Mutations at the interface between an antibody Fv and a (2Fe-2S)-binding protein

The target is a (2Fe-2S)-binding protein from Campylobacterota, possibly a single domain of it: MTMEEIGKLKSDYIVCECYEVTFGDILEAIDNGCDTIEAIVHETLASYGCELCQSRMIDNNKDREVHLDEILEYAKEKEYV
The starting antibody Fv has a heavy chain (HC) and a light chain (LC), each numbered sequentially from its first residue: VH: EVQLVESGAEVKKPGSSVKVSCKASGGTFSYDVISWVRQAPGQGLEWMGGILFLWGSANYAQKFQGRVTITADRSTSTVYMELSGLRSEDTAVYYCARISPNQGGQGLYLWGRGTLVTVSS VL: QSVLTQPPSASGTPGQRVTISCSGSSSKIGNKPFYWYQQLPGTAPKLLIYRDNKRLSGVPDRFSGSKSGTSASLAISGLRSEDEADYYCATLLSGPLRWVFGGGTKLTVL

Predicted structure:
């Protein structure tokens, strides 16, 4: 998914299905200081039990449309002045 | 069907510690989160903390930070909660509760029967 | 300083509809899902409603949940004597890991 497409996701879009972790949950964790995938997982349970949403490298078959690594990359770009 | 089996009731003196166990019966824990919730007599429910079972990462409510330790034993599918520096207000029933992946966001769905811990002088 | 505030008691007669309120203390609560638990005397809490308005399988449809802003409500229609119990709302502070409970409401069926 492109950075432009990620910017259009709704807050309630489910990124990680196992614990129903939403785009809004992930952005809130990042806004509160999570700047690594590991920190996001510990704060939200994103990818805990379902790893495919964690990264593009893990999701070889493209079973997910967007991943934590992409969302973190998106958030870092938008927070740059 | 998986059930949560807690350890038996305990009577403790002020200043001591208690360690309550919560074991999976009829299955095992995996990518579960096990939480501890207590209830003093005639009082409400109070979340104490929880643990990501496979990773061993525990999180605590601020009120209990420094007094509570939650640990996991993967070989026995058992979680332990240890509360130190016991006082009379720690007299309560201590519940474990389980959150499992792929449960549609049901939260704390499966609960143990509770363990009564009495702190008396 | 409860994050979630419930009335300490509620009452009704058989056949009536009663509601139990749960008020969040912060605007951040508006983005968080609400849960409702029933606790009969001497038993562990039982999940009734999850994520605002979804009934757990096996819960009668006379139990319903709703949310408006930072507040949630549990409604019980066709009140029965076996509904006499304590009721707790709960929500999440951070993902499905950190929980907070309301103070509970004792429901009496007259």
């Amino acid at each position: 998914m492109t950075m432009e497409e990620i910017g259009k996701l709704k807050s309630d879009y489910i990124v990680c299905e196992c614990y129903e972790v939403t785009f809004g949950d992930i952005l809130e964790a990042i806004d509160n200081g999570c700047d690594t995938i590991e920190a996001i997982v510990h704060e939200t349970l994103a990818s805990y039990g379902c790893e495919l949403c964690q990264s593009r490298m893990i999701d070889n078959n493209k079973d997910r449309e967007v991943h934590l690594d992409e969302i973190l990359e998106y958030a870092k770009e938008k927070e740059y002045v | 069907e998986v059930q949560l089996v807690e350890s038996g009731a305990e009577v403790k003196k002020p200043g001591s510690s208690v360690k309550v166990s919560c074991k999976a019966s009829g299955g095992t824990f995996s990518y579960d989160v096990i939480s501890w919730v207590r209830q003093a007599p005639g009082q409400g429910l109070e979340w104490m903390g929880g643990i990501l079972f496979l990773w061993g990462s525990a999180n605590y409510a601020q009120k209990f930070q420094g007094r509570v330790t939650i640990t996991a034993d993967r070989s026995t599918s058992t979680v332990y909660m240890e509360l130190s520096g016991l006082r009379s207000e720690d007299t309560a029933v201590y519940y474990c509760a389980r959150i499992s992946p792929n449960q549609g966001g049901q939260g704390l769905y499966l609960w143990g029967r509770g363990t009564l811990v009495t702190v008396s002088s | 300083q409860s994050v979630l505030t419930q009335p300490p008691s509620a009452s009704g007669t058989p056949g009536q509809r009663v509601t139990i309120s749960c008020s969040g203390s912060s605007s951040k609560i508006g983005n968080k899902p609400f849960y409702w638990y029933q606790q009969l005397p001497g038993t562990a809490p039982k999940l009734l409603i999850y994520r605002d308005n979804k009934r757990l399988s096996g819960v009668p449809d006379r139990f319903s949940g709703s949310k408006s802003g930072t507040s949630a409500s549990l409604a019980i229609s066709g009140l029965r004597s076996e509904d006499e119990a304590d009721y707790y709302c709960a929500t999440l502070l951070s993902g499905p890991l950190r929980w907070v409970f309301g103070g509970g409401t004792k429901l009496t069926v007259l």
Nothing here has been tested in the laboratory: the structures, and every effect on binding, are predictions from a model.

It seems that HC leucine 52 to tyrosine with LC serine 94 to tyrosine, when placed in the starting design, which is the first parent, is strongly unfavorable to predicted binding. The parent stays as it is. HC Leu52, in CDR-H2, packs against target Leu45 and Tyr48. LC Ser94, in CDR-L3, hydrogen-bonds to target Glu43, through both its backbone and its side chain. With two tyrosines the model finds no reliable placement for either residue. Tyrosine is much larger than serine and bulkier than leucine, so crowding is a plausible reason, though the pair cannot be separated.

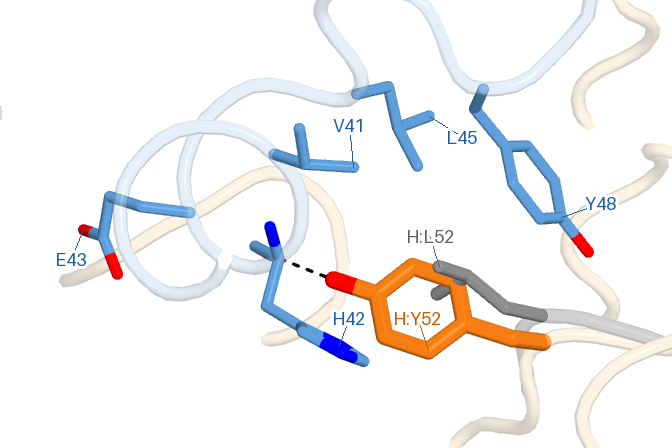
HC leucine 52 to tyrosine near target Val41, His42, Glu43, Leu45 and Tyr48, with the old side chain gray, the new one orange and target residues blue. Throughout, dashed lines are the polar contacts of just the one model drawn; the text counts only contacts that most of the models share.

For the variant with HC aspartate 32 to tyrosine and HC glycine 104 to serine, target affinity is predicted to be lower than the parent's, and the parent is kept. Asp32, in CDR-H1, hydrogen-bonds to target Tyr48 through its own backbone. Gly104, in CDR-H3, has only marginal contact with target Glu20. Neither new residue is placed with confidence. Because the Asp32 bond does not use its side chain, the contacts alone do not show why the variant falls behind.

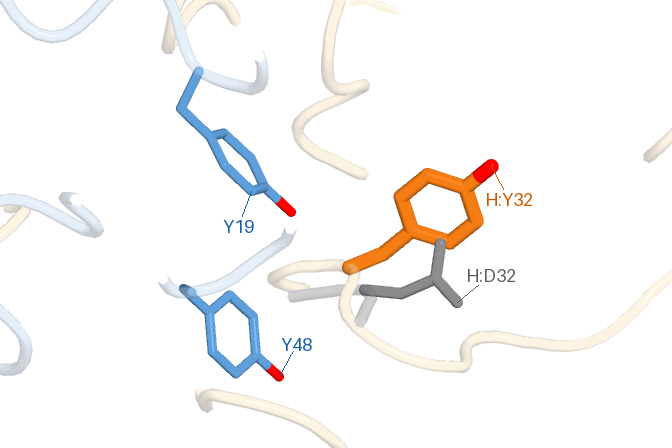
HC aspartate 32 to tyrosine, with target Tyr19 and Tyr48.

In the presence of HC isoleucine 99 to methionine, predicted binding to the target appears about the same, so the mutation is not carried forward. Position 99 is in CDR-H3, where isoleucine packs on target Tyr19. Methionine keeps that packing and adds a hydrogen bond from its backbone to Tyr19. Both side chains are nonpolar and similar in size, which probably explains why the exchange matters so little. As the only change in this variant, it is a clean comparison.

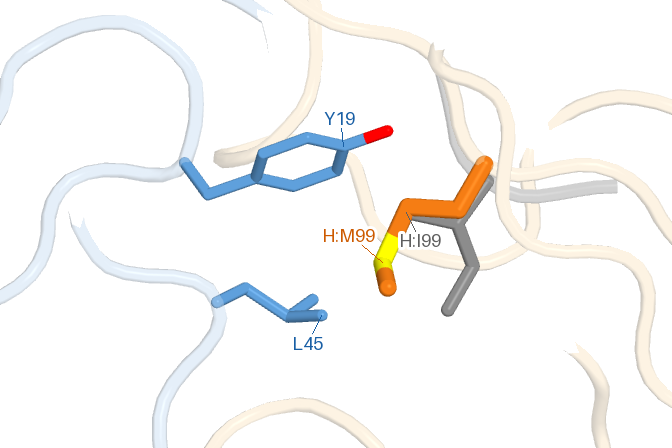
HC isoleucine 99 to methionine, beside target Tyr19 and Leu45.

The annotation for HC leucine 52 to tyrosine with HC glycine 104 to asparagine is strongly affinity-reducing, as predicted, and the parent does not change. Leu52 again gives up a modelled contact with target Leu45 and Tyr48, and Gly104 its slight contact with Glu20, for residues the model cannot position reliably. Tyrosine 52 has now appeared with two different partners, with a large predicted loss each time. That makes it a likely contributor, since its polar, bulky ring replaces a compact nonpolar side chain.

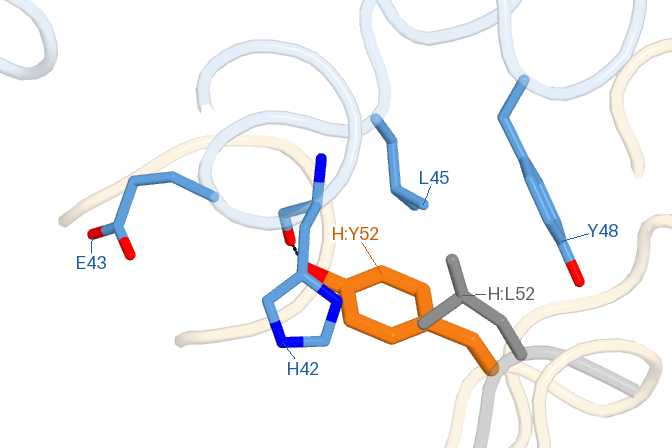
HC leucine 52 to tyrosine, alongside target His42, Glu43, Leu45 and Tyr48.

It seems that HC leucine 52 to methionine with LC leucine 97 to lysine, when placed in the parent, is favorable to predicted binding. This variant becomes the new parent. Met52 still packs on target Leu45 and Tyr48. LC Leu97, in CDR-L3, only grazes target His42, whereas Lys97 packs on His42 and Leu45 and hydrogen-bonds to the His42 backbone. Elsewhere, HC Asn102 loses a backbone-to-backbone hydrogen bond with target Cys18. Methionine is nonpolar like leucine, which may be why the contact at 52 survives, but the gain cannot be assigned to either mutation.

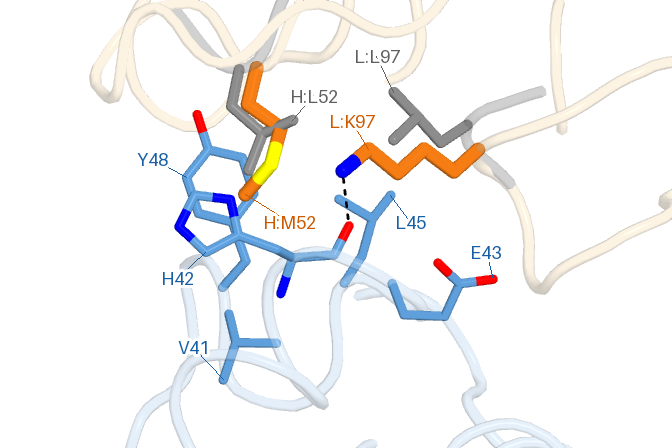
HC leucine 52 to methionine and LC leucine 97 to lysine, near target Val41, His42, Glu43, Leu45 and Tyr48.

For the variant with HC phenylalanine 53 to arginine and HC proline 101 to leucine, target affinity is predicted to be far lower than the parent's, and the parent remains. Phe53, in CDR-H2, hydrogen-bonds to target Tyr48 through its backbone. Pro101, in CDR-H3, packs on target Cys18 and Tyr19. The model gives neither replacement a dependable position. Arginine brings a positive charge and leucine lacks proline's rigid ring; either could contribute, and the variant does not say which.

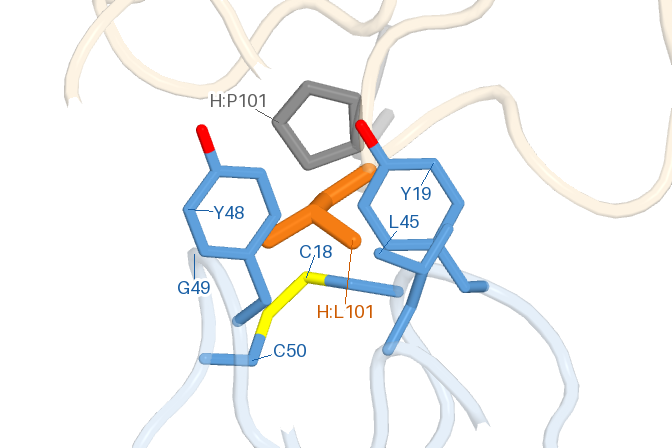
HC proline 101 to leucine, with the variant laid onto the earlier design's pose and target Cys18, Tyr19, Leu45, Tyr48, Gly49 and Cys50 shown.

In the presence of HC tryptophan 55 to leucine and HC isoleucine 99 to methionine, predicted binding appears enhanced, and both mutations enter the new parent. Trp55, in CDR-H2, packs on target Val41, His42 and Tyr48; the smaller Leu55 keeps His42 and Tyr48 but not Val41. Met99 still packs on Tyr19, though without the backbone hydrogen bond that Ile99 has in this parent. LC Ser94 also loses its bond to Glu43, and LC Lys97 its packing on His42. With more contacts lost than gained, the contact list does not explain the improvement. Methionine 99 alone was neutral in an earlier parent, which hints at leucine 55 without proving it.

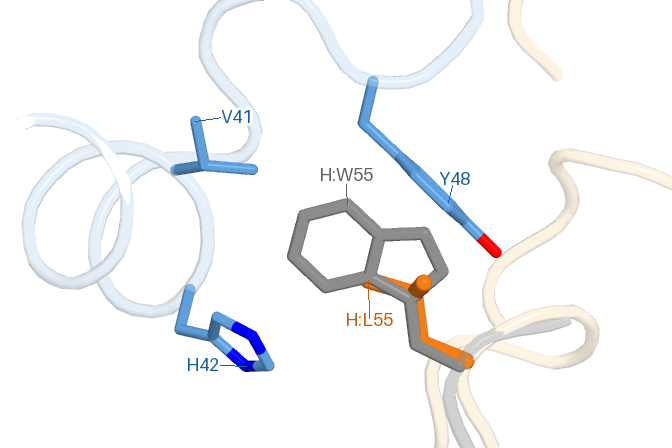
HC tryptophan 55 to leucine, facing target Val41, His42 and Tyr48.

The annotation for HC methionine 52 to phenylalanine with LC glycine 95 to alanine is strongly affinity-reducing by prediction, and the parent is retained. In this parent Met52 packs on target Val41, His42, Leu45 and Tyr48, while LC Gly95, in CDR-L3, just brushes Glu43. Neither new side chain settles into a trustworthy pose. Phenylalanine is nonpolar, so lost greasiness is not the issue at 52; its stiff ring, compared with flexible methionine, may be.

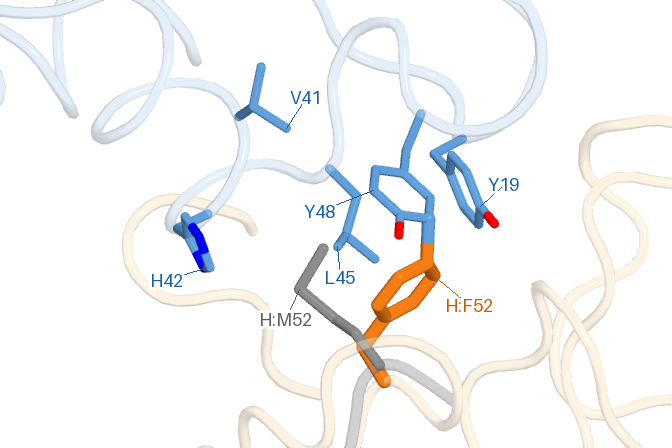
HC methionine 52 to phenylalanine, with target Tyr19, Val41, His42, Leu45 and Tyr48.

It seems that HC methionine 52 to asparagine, HC leucine 54 to valine and HC serine 100 to tyrosine, when placed together in the parent, are strongly unfavorable to predicted binding. The parent is unchanged. Met52 fills a largely nonpolar patch of the target, Leu54 hydrogen-bonds to target Tyr48 through its backbone, and Ser100, in CDR-H3, lightly touches Cys18 and Tyr19. All three replacements are left without a confident placement. Polar asparagine is a poor chemical match for the contacts of Met52, one likely factor among three.

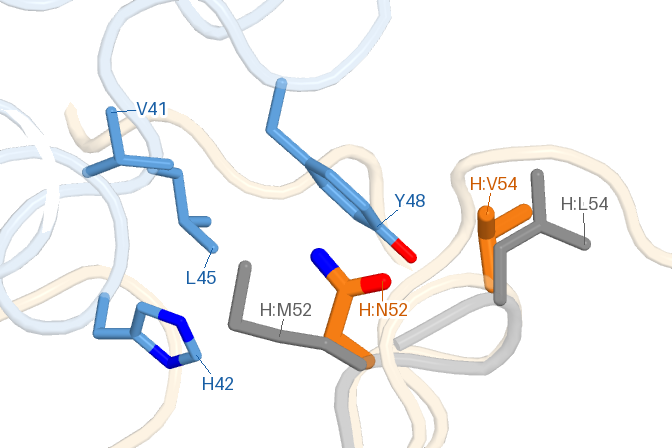
HC methionine 52 to asparagine and HC leucine 54 to valine, with the variant laid onto the earlier design's pose beside target Val41, His42, Leu45 and Tyr48.

For the variant with HC leucine 55 to phenylalanine and LC glycine 95 to arginine, target affinity is predicted to be far lower than the parent's, which stays in place. Leu55 packs on target His42 and Tyr48, and LC Gly95 sits at the edge of Glu43. The model cannot place either new residue convincingly. Arginine's charge is opposite to that of Glu43, so charge does not account for the loss; the added bulk at both positions might.

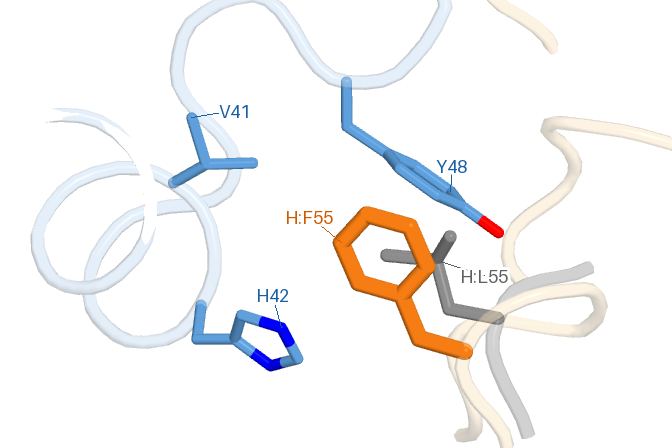
HC leucine 55 to phenylalanine, near target Val41, His42 and Tyr48.

In the presence of LC tyrosine 50 to lysine, predicted binding to the target appears enhanced, and the variant becomes the new parent. Position 50 lies in the framework, next to CDR-L2, and Tyr50 makes no lasting contact with the target. Lys50 forms a salt bridge with target Glu20. Positive lysine facing negative glutamate is the likely reason, and here a single mutation earns the credit. HC Asn102 also regains its backbone bond to Cys18 and packs on it, and the HC Gln106 side chain hydrogen-bonds to the Tyr19 backbone.

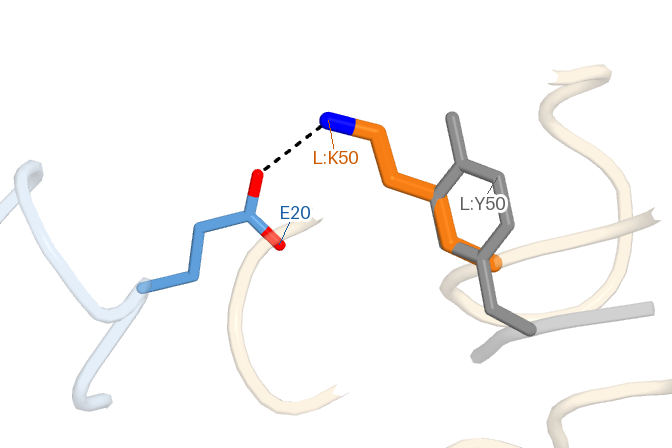
LC tyrosine 50 to lysine, with target Glu20.

The annotation for HC leucine 54 to valine, HC serine 100 to asparagine and HC glycine 105 to lysine is strongly affinity-reducing, again as a prediction, and the parent holds. Leu54 offers its backbone bond to target Tyr48, Ser100 lies close to Cys18 and Tyr19, and Gly105, in CDR-H3, skims Tyr19 and Glu20. No replacement has a reliable modelled position. Valine 54 has now been in two strongly weakened variants, in different company. Its shorter side chain may suit this position less well, but the other mutations could be responsible.

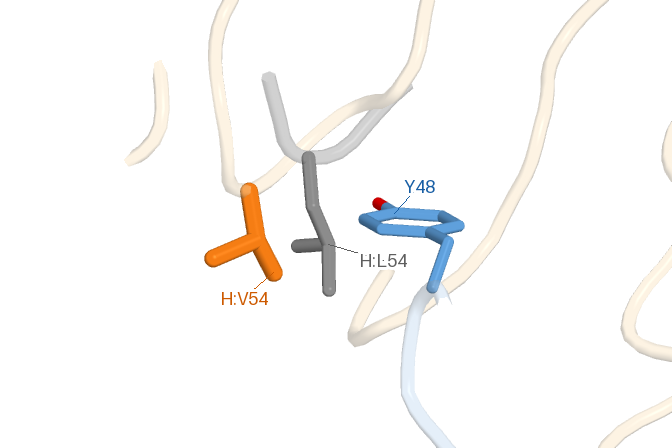
HC leucine 54 to valine, with target Tyr48.

It seems that HC leucine 54 to phenylalanine, LC lysine 97 to leucine and LC tryptophan 99 to glutamine, when placed in the parent, are favorable to predicted binding, and all three are carried forward. Phe54 keeps the backbone bond to target Tyr48 and now packs on it too. LC Leu97, the residue of the starting design, keeps the packing on Leu45 that Lys97 has in this parent. LC position 99, in CDR-L3, has no steady contact before or after. HC Gln106 gains a side-chain bond to the Thr44 backbone and packing on Leu45, while HC Met52 loses Val41. An aromatic ring against Tyr48 is a sensible partial reason, but the three changes are not separated.

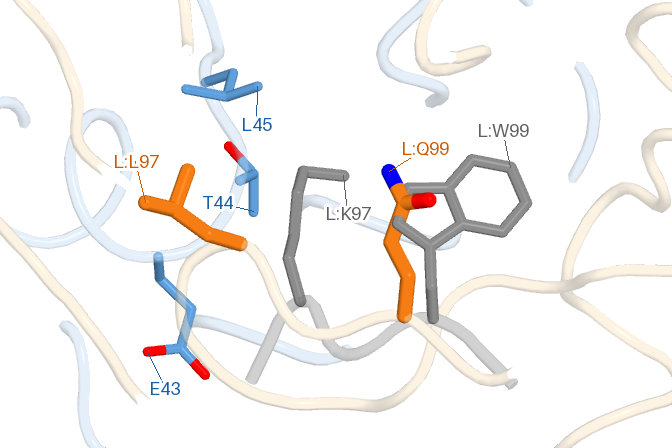
LC lysine 97 to leucine and LC tryptophan 99 to glutamine, near target Glu43, Thr44 and Leu45.

For the variant with HC aspartate 32 to valine, HC methionine 99 to phenylalanine and LC lysine 32 to serine, target affinity is predicted to be far lower than the parent's, so the parent stands. HC Val32 keeps the backbone bond to target Tyr48. Phe99 packs on Tyr19 and Leu45 but loses the backbone bond to Tyr19 that Met99 makes. LC Lys32, in CDR-L1, forms salt bridges with target Asp25 and Glu28; Ser32 touches nothing steadily, and LC Ser94 loses its bond to Glu28. Losing a positive charge opposite two acidic residues is the clearest likely cause, though not an isolated one.

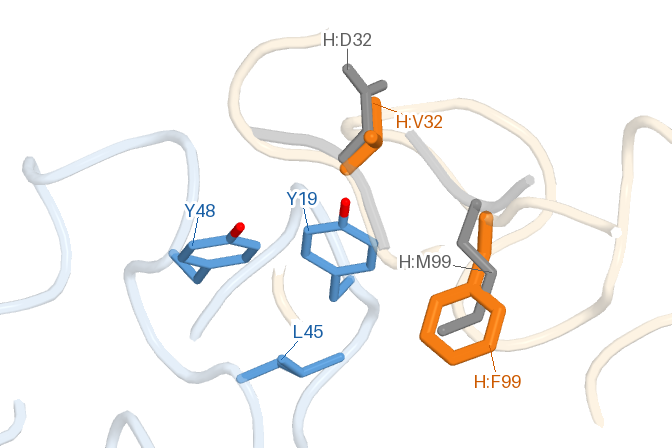
HC methionine 99 to phenylalanine and HC aspartate 32 to valine, with target Tyr19, Leu45 and Tyr48.

In the presence of HC methionine 52 to isoleucine and HC proline 101 to phenylalanine, predicted binding appears greatly diminished, and the parent is kept. Ile52 still packs on target Leu45 and Tyr48 but no longer on His42. Phe101 keeps Cys18 and Tyr19 and even adds a backbone hydrogen bond to Tyr19. So modest a change in contacts does not explain so large a predicted loss.

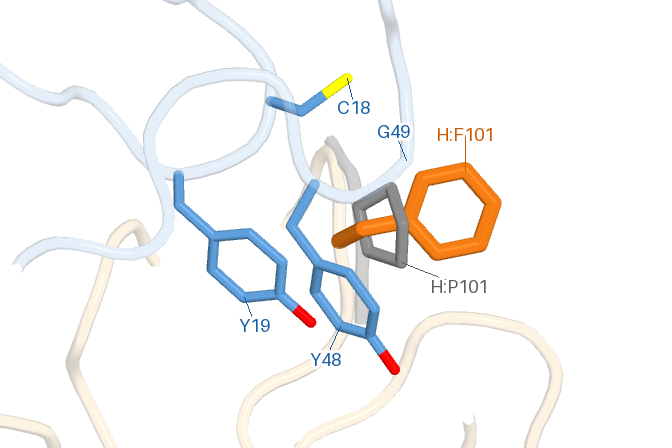
HC proline 101 to phenylalanine, beside target Cys18, Tyr19, Tyr48 and Gly49.

The best design is therefore the parent that carries HC Met52, Phe54, Leu55 and Met99 with LC Lys50 and Gln99; LC position 97 is back to its original leucine. It is predicted to bind far better than the starting design: VH: EVQLVESGAEVKKPGSSVKVSCKASGGTFSYDVISWVRQAPGQGLEWMGGIMFFLGSANYAQKFQGRVTITADRSTSTVYMELSGLRSEDTAVYYCARMSPNQGGQGLYLWGRGTLVTVSS VL: QSVLTQPPSASGTPGQRVTISCSGSSSKIGNKPFYWYQQLPGTAPKLLIKRDNKRLSGVPDRFSGSKSGTSASLAISGLRSEDEADYYCATLLSGPLRQVFGGGTKLTVL

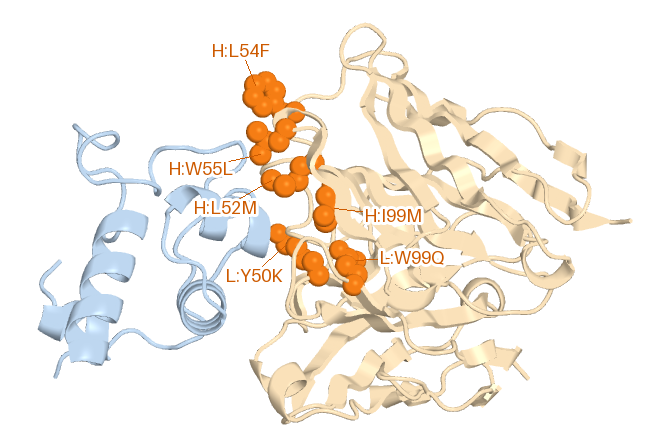
The whole final complex, with the target pale blue, the binder pale orange and the side chains that differ from the start shown as orange spheres.

What this target seems to want is a nonpolar heavy-chain surface against His42, Leu45 and Tyr48, flanked by positive light-chain residues facing its acidic ones. At HC 52 the predictions favor flexible, nonpolar methionine; tyrosine, phenylalanine, asparagine and isoleucine all appear in much weaker variants, always with other mutations. At HC 54 they favor phenylalanine over valine, and at HC 55 leucine over phenylalanine, again only in combination. HC 99 accepts isoleucine or methionine about equally, while phenylalanine there is doubtful.

The clearest lesson is LC Lys50, whose pairing with Glu20 is supported by a variant of its own. LC Arg51 also forms a salt bridge with Glu20, and LC Lys32 pairs with Asp25 and Glu28, so the predictions favor keeping both positive. LC 97 works as lysine or leucine in improved variants, so neither looks essential.

The predictions also favor caution at HC Pro101, which packs on Cys18 and Tyr19, and at the glycines HC 104, HC 105 and LC 95. Every variant that changes one of them is predicted to be weaker, but never with that mutation alone, so these are positions to leave until tested singly.